# Shaping a minibinder against betaine–homocysteine S-methyltransferase

An isoleucine on a helix of the target, bacterial betaine–homocysteine S-methyltransferase, meets a cluster of hydrophobic side chains from a 91-residue minibinder. The rest of the site consists largely of loops bearing polar, aromatic and acidic patches. The structures here are computed, and every binding effect is a prediction drawn from them, not a measurement.

Target sequence: MKKPLLQRLDEGPVICGEGYLFELERRGYLQAGSFVPEVALNNPEVLEEVHRDFVKAGSDIVQAFTYNGHREKMRIIGKEEKLESLNRSAIRVAKKVASDFNDEPLVAGNVSNTNIFNPSDHSSKEKVRLMFSEMIGWCKEEDVDMIIGETFYYLEEALLALEVMKQHNFTSVITLGIMAENILEDGYTPTEACKILKDSGADVVGLNCFRGPETMLDIALDIRRNVSGHIAVLPVTYRTTAEEPTFFNITDKKRTACPQHGRCFPDALEPLYCNRYEIAEFAKKAYENDIRYLGLCCGCNPAFLRAMAEAVGRNTINSEYSPDITKHFLYGKDPTLKKHIQDLGNKA

Starting binder: MPRERNRPLTPEVLAIRAEWAEIKEEWQDYVDNISTDPEENEEVLEEMREYFQFIQNQVSFHPDLKPVLAEAIELLDQFKAKLKALEEAAS

Computed backbone of the complex, before any changes:
């Protein structure tokens, strides 16, 4: 029997890789900005590769890739008939991968902000509730370990997802997407919203996406100080700043080749990646402050996830090949290096 | 009590809303003058699907565009309701 999420968090860190859309786009299997994760039907083997790469890099959770896989989004693009098979395939792919590892990663179902929820329209609330019921119902039938609800802009929409998760007795992780203005679209601060979610029975609450490590950490620490229970943080892997606090906003001041009229989002962000040491520093600071559910959203990759996991004391499958400057052929002190190689390293 | 959101619309949001106003008129015409030819109606549905891919992406970055998405869905629903009525009348 798998050790449940809350027990793992009580005993130490839990690492979760996210950001599947960006990773699959970079591998050439979907276009950025797609509303549905059809890769679970069209190229399940590629999704397996991403899942395995994240687990080997230290992920404790394999998340079914169903982001945007809602009935309304499938309907408006003419693919409603594929809705159930897409959701079930994504879960089954995640379960297949998890079963291959002795450490028994948790399998998470996924729901997210729908873009359909409208606080001024009661009929949208019922539509959104039905969509969450459908997806979480399939997760129940396919026997996932937990549900991740991610990237909510509205507290009320997150509460609808939580209601359905509780109806099915799922362990819940609910994370909010906070844009440049440090409040949700329905007017709550992140701390207020996380407190309400926790008081309503959410097991883990926190933040994901939009903000990089530098602009997410202080918001997360405020949540930590004011909300009981476990906190989750999953920043994007980009160098956001106080002036440009989300990856939508950041600019490359040294480059002019940005096709979005000078904007680097979504497909010119590479010059603005954090490095692995910045990721490790974020993870260490969060964990030292008792934030134990750690991950990465858009821009997540195995090298960054390994650095995060190692920063909080994990020895991952990929840690055998973690950088070690003492073994580097230019800068290392390996006595078997030929003298001219050592002389070159001393000059560098 | 949650805080009231009272921010001005960005130039990007304004441009997309202006473009939608023109597209909305075209879609309203599709609804009002629906064809009996199934091939013509499928071409309209494909045009709508292409716009939905665009606007869904934009709403994710600009929540102020949610009214555009809602209006587009309403027109899609009207079009589909008329299409269903045509198919039932032909059966």

Each candidate is made from the best design so far, the incumbent, and compared with it. Edits always fall on the binder.

## The N-terminal loop and the helical face

What happens when Arg3 to Gln and Arg5 to Met, in the N-terminal loop, join Lys80 to Arg in helix 3?

Result: The candidate ranks far worse. In the incumbent, Arg3 forms a salt bridge with target Glu192, Arg5 pairs with target Glu181 and Glu185, and Lys80 lies near the like charge of target Arg75. The candidate cannot be placed reliably. Removing positive charges from an acidic patch is a plausible cause, though no edit is isolated.

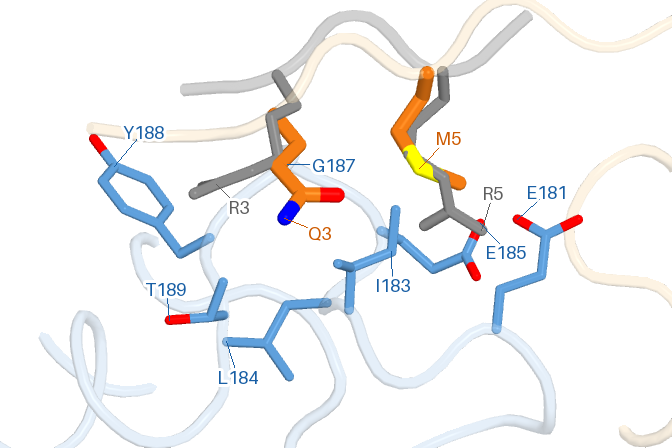
Arg3 to Gln and Arg5 to Met, with old side chains gray, new ones orange, and target residues including Glu181 and Glu185 blue. Here and below, any dashes link polar atoms that lie close in one sampled model; only those that persist from model to model count as bonds in the text.

How does Ile73 to Thr, in helix 3, fare?

Result: It is predicted to bind far more weakly. Ile73 rests against target Ile76, and with threonine no dependable binding mode emerges. The smaller, more polar side chain probably covers that hydrophobic spot poorly.

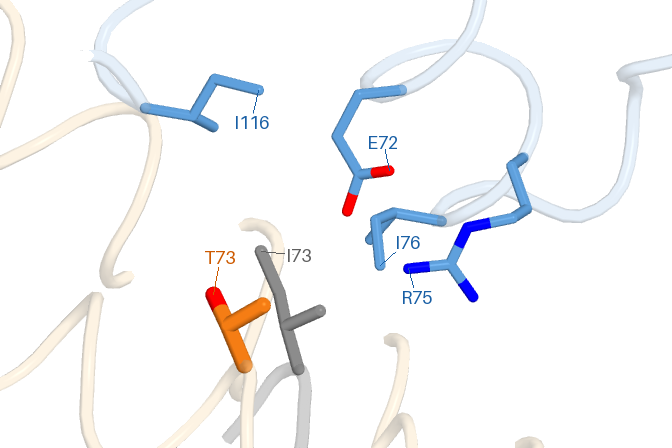
Ile73 to Thr beside target Glu72, Arg75, Ile76 and Ile116.

What does Arg49 to His do in helix 2?

Result: This candidate ranks far worse. The long arginine lies against target Ile77 and Gly78. With histidine the binder's position is uncertain, leaving no new contacts to explain the drop.

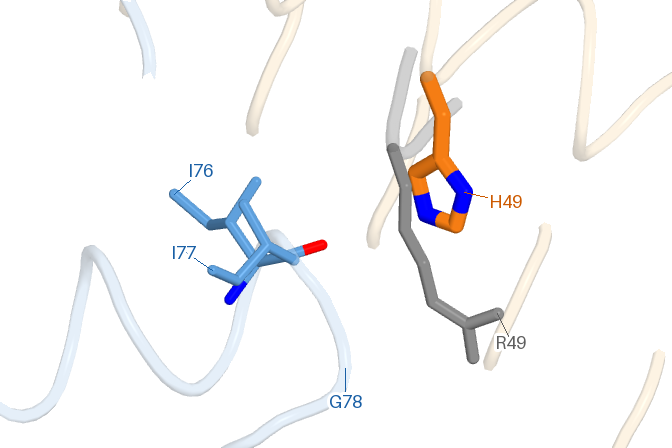
Arg49 to His near target Ile76, Ile77 and Gly78.

What about combining Arg5 to Ser, Phe61 to Val in helix 2, and Leu76 to Arg in helix 3?

Result: The combination is predicted to diminish binding sharply, and no convincing complex forms. It removes Arg5's charge, the ring that meets target Phe248 and Phe265, and a leucine that touches target Ile76. Any of these losses could matter.

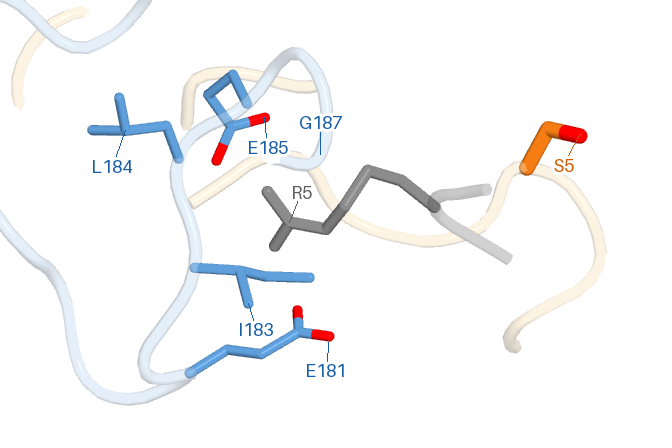
Arg5 to Ser, overlaid on the incumbent's pose, near target Glu181 and Glu185.

How does helix 2 respond to Arg49 to His, Phe52 to Leu and Gln53 to Asp together?

Result: The candidate ranks far better and becomes the incumbent, carrying all three edits forward. His49 keeps the contacts with target Ile77 and Gly78 and adds packing and a hydrogen bond to the backbone at target Ile76. Leu52 touches that isoleucine, as phenylalanine did. Where Gln53 only grazed the target, Asp53 forms a salt bridge with its Lys73. Since His49 alone ranks far worse, its effect evidently depends on its neighbours.

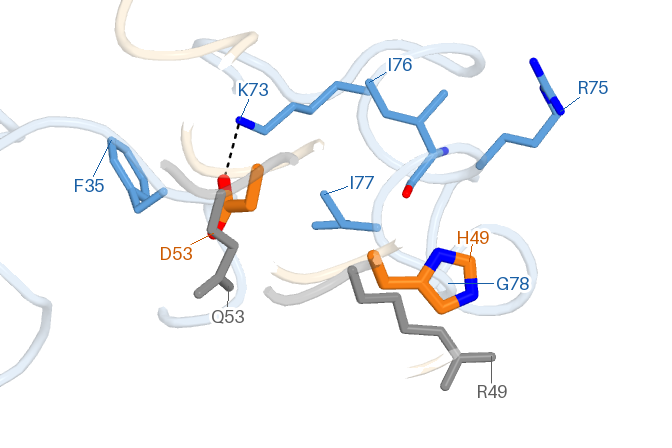
Arg49 to His and Gln53 to Asp facing target Lys73, Ile76, Ile77 and Gly78.

What follows from Pro2 to Arg in the loop, with His49 to Arg and Gln56 to Asn in helix 2?

Result: Predicted binding is weaker. Arg2 gains a hydrogen bond to the backbone of target Asp186, but Arg49 loses the one to target Ile76. The shorter Asn56 gives up glutamine's hydrogen bonds to target Lys73 and Thr114. The losses may outweigh the gains, but the edits' effects cannot be separated.

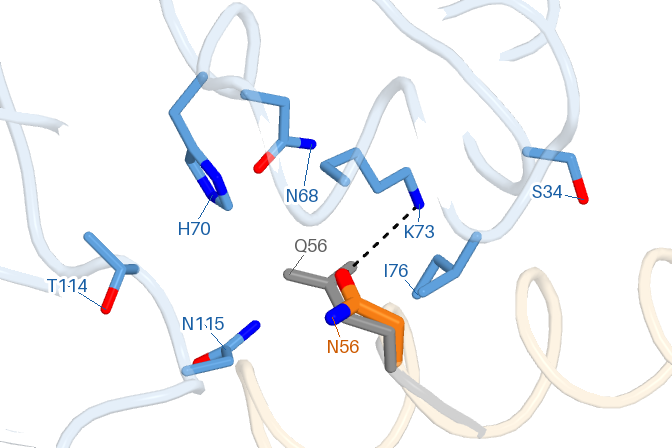
Gln56 to Asn among target Lys73, Ile76, Thr114 and Asn115.

What if Leu52 to Phe restores the original residue there?

Result: The reversal ranks far worse. Leu52 sits against target Ile76, whereas the candidate has no trustworthy placement. Phenylalanine makes that contact in the starting design, so size alone is an incomplete explanation. Both candidates pairing Phe52 with His49 fare badly, suggesting that these neighbours fit poorly together.

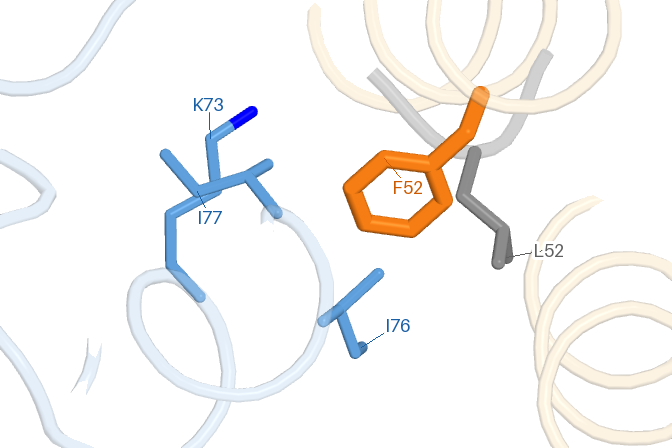
Leu52 to Phe beside target Lys73, Ile76 and Ile77.

## The polar and acidic loops

Where do Arg5 to His, Asn57 to His in helix 2, and Ile73 to Leu leave the design?

Result: It is predicted to bind far more weakly, with its position unresolved. The edits disturb Arg5's salt bridges, Asn57's hydrogen bond to target Lys73, and Ile73's fit against target Ile76. Histidine is mostly neutral and may replace arginine poorly, but the cause is not isolated.

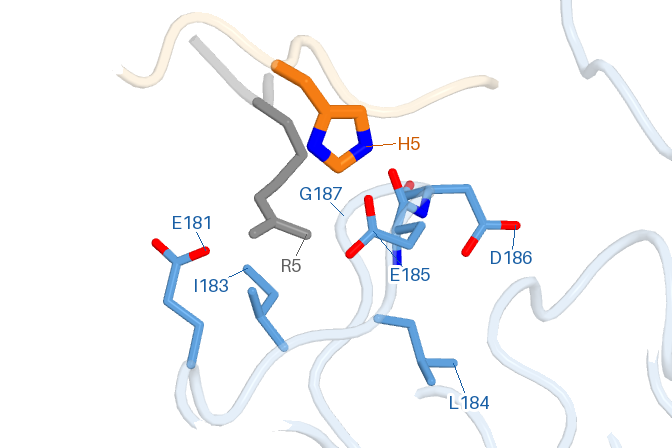
Arg5 to His, superimposed on the incumbent's pose, near target Glu181, Ile183 and Glu185.

What is the effect of Gln56 to Tyr?

Result: The edit is predicted to boost binding, and this candidate becomes the incumbent. Tyr56 gives up glutamine's hydrogen bond to target Lys73 but keeps those to Thr114 and Asn115. It also reaches target Asn68 and His70, touching and hydrogen bonding with both. A broad ring tipped with a hydroxyl probably fills this polar recess more completely.

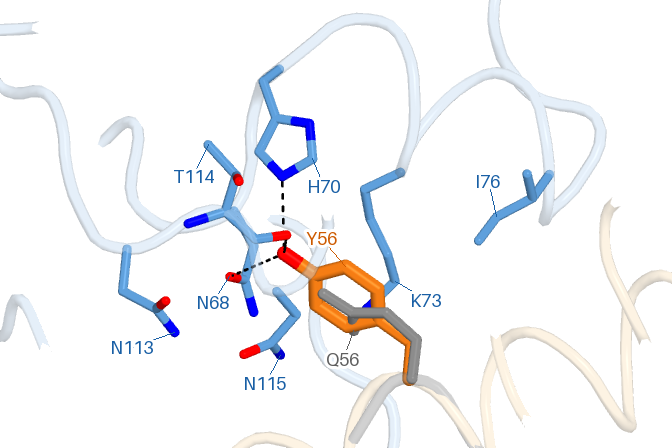
Gln56 to Tyr among target Asn68, His70, Lys73, Thr114 and Asn115.

How is Pro63 to Arg received at the start of helix 3?

Result: It ranks far worse. Pro63 nestles against target Met179 and Glu185, and the arginine candidate yields no credible complex despite the acid nearby. Proline's compact shape or rigid backbone may matter more here than charge.

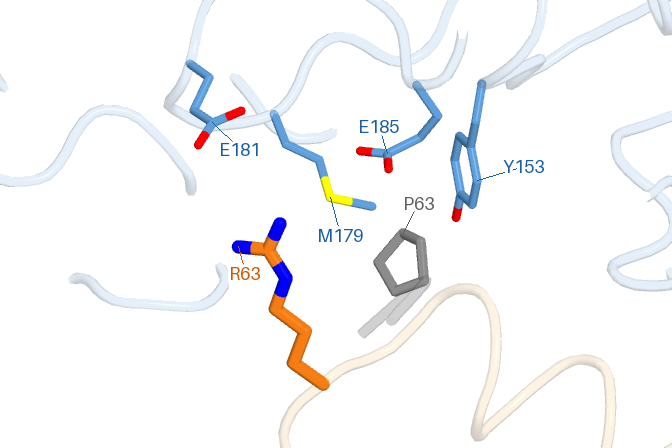
Pro63 to Arg, laid over the incumbent's pose, near target Met179 and Glu185.

What comes of Pro2 to Arg, with Asp53 to Asn and Ser60 to Gln in helix 2?

Result: The candidate ranks about the same, so the incumbent stays. Arg2 hydrogen bonds to the backbone of target Asp186, and Asn53 trades the salt bridge with target Lys73 for a hydrogen bond. Gln60 keeps serine's bonds to target Asn115 and Tyr153 while reaching Phe35 and Tyr67. Extra contacts need not improve a prediction.

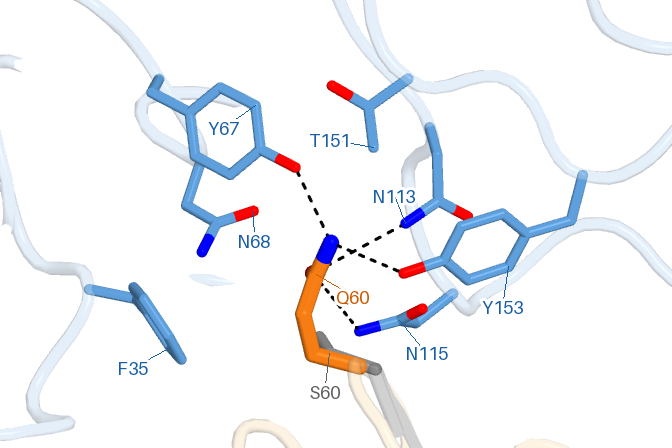
Ser60 to Gln among target Phe35, Tyr67, Asn115 and Tyr153.

And what does Asp53 to Asn do alone?

Result: Predicted binding is essentially unchanged, and Asp53 is retained. Asparagine still touches target Ile77 and replaces the salt bridge to Lys73 with a hydrogen bond. A neutral polar partner therefore seems sufficient for this lysine.

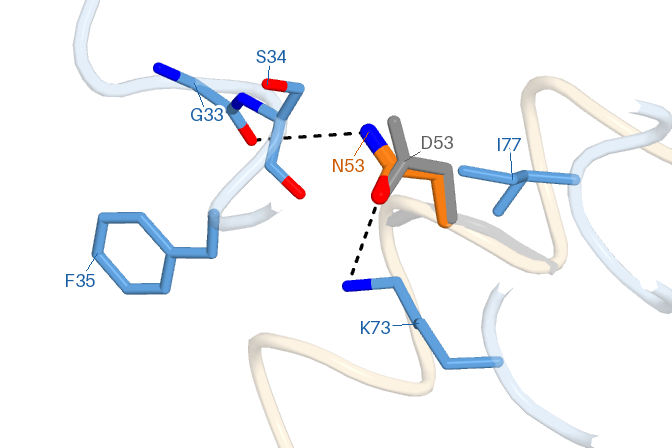
Asp53 to Asn beside target Lys73 and Ile77.

## The charged rim and the aromatic patch

How do Arg5 to Lys, Asn57 to Arg and, in helix 3, Asp77 to Tyr perform together?

Result: They are predicted to diminish binding greatly. Lys5 keeps the salt bridge with target Glu185 and also pairs with Glu181. Arg57 still contacts target Gly33 but loses the hydrogen bond to Lys73. Tyr77 hydrogen bonds to target Glu72 but forfeits the salt bridge with Arg75. Adding a positive charge and removing a negative one beside this basic stretch may be responsible.

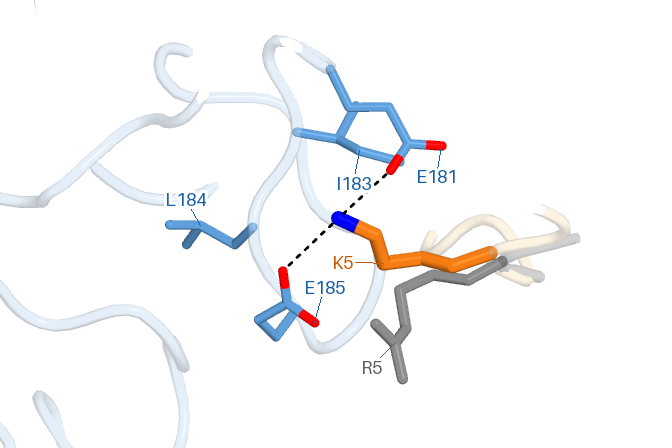
Arg5 to Lys facing target Glu181, Ile183 and Glu185.

What does Phe61 to Gly change?

Result: The candidate ranks worse. In the incumbent, Phe61 lies among target Phe210, Phe247, Phe248 and Phe265, whereas glycine only brushes Phe248. Lost aromatic packing is the likely cost, and glycine may also loosen the end of helix 2.

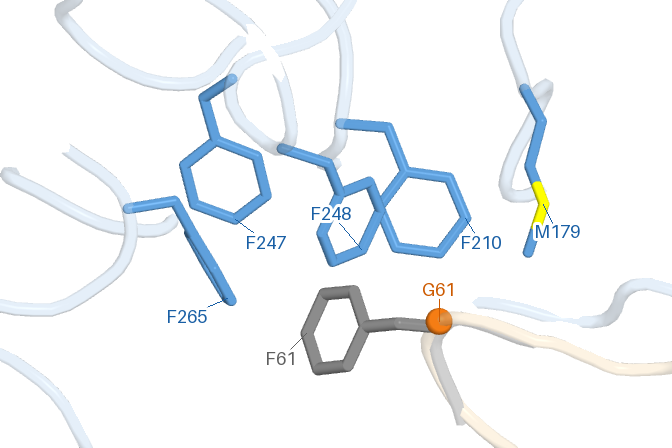
Phe61 to Gly beside target Phe210, Phe247, Phe248 and Phe265.

What happens with Glu12 to Leu in helix 1, Phe61 to His and Pro63 to Leu?

Result: This candidate is predicted to bind far more weakly. Leu12 loses the salt bridge with target Arg263, and His61 retains only Phe248 and Phe265 of the target's aromatic cluster. Leu63 exchanges target Met179 for Tyr153, while binder Arg7 loses its pairing with target Glu181. Several of these changes may contribute.

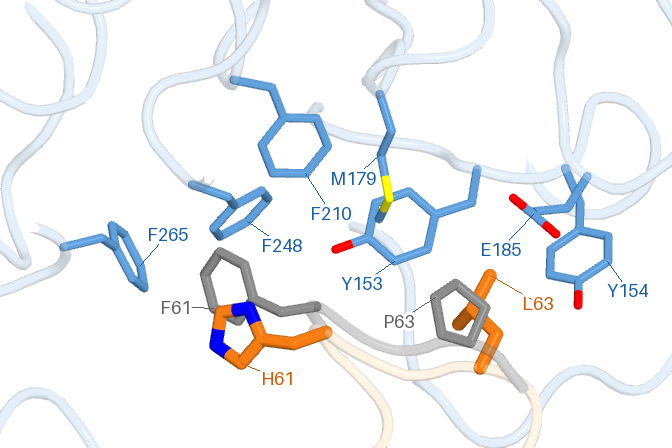
Phe61 to His and Pro63 to Leu near target Tyr153, Met179, Phe248 and Phe265.

## The whole interface

The best design carries Arg49 to His, Phe52 to Leu, Gln53 to Asp and Gln56 to Tyr. It ranks far better than the start, with a confidently predicted interface.

Final binder: MPRERNRPLTPEVLAIRAEWAEIKEEWQDYVDNISTDPEENEEVLEEMHEYLDFIYNQVSFHPDLKPVLAEAIELLDQFKAKLKALEEAAS

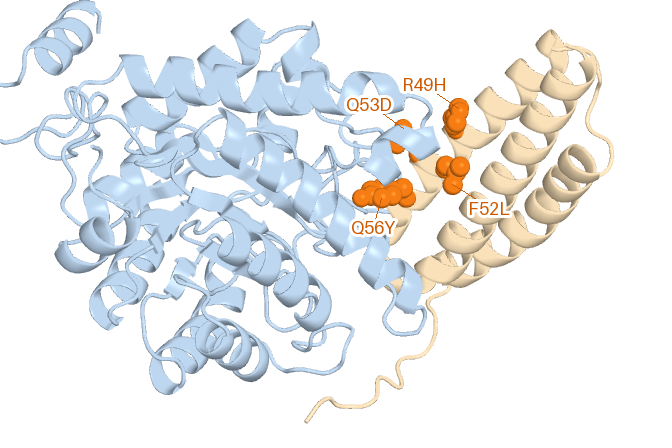
The final complex, with the target pale blue, the binder pale orange, and side chains that differ from the start as orange spheres.

The predictions favor hydrophobic cover for target Ile76 from binder Leu52 and Ile73, with His49 alongside. They favor tyrosine at binder position 56 for the polar recess, aspartate or asparagine at 53 for target Lys73, phenylalanine at 61 for the aromatic patch, and proline at 63.

Combined edits suggest, less firmly, keeping binder Leu76, Asn57 and the complementary charges: Arg3 and Arg5 facing the target's acids, and Glu12 and Asp77 facing its arginines. The modelled outcomes argue against pairing Phe52 with His49, and against threonine at 73, glycine at 61 or arginine at 63.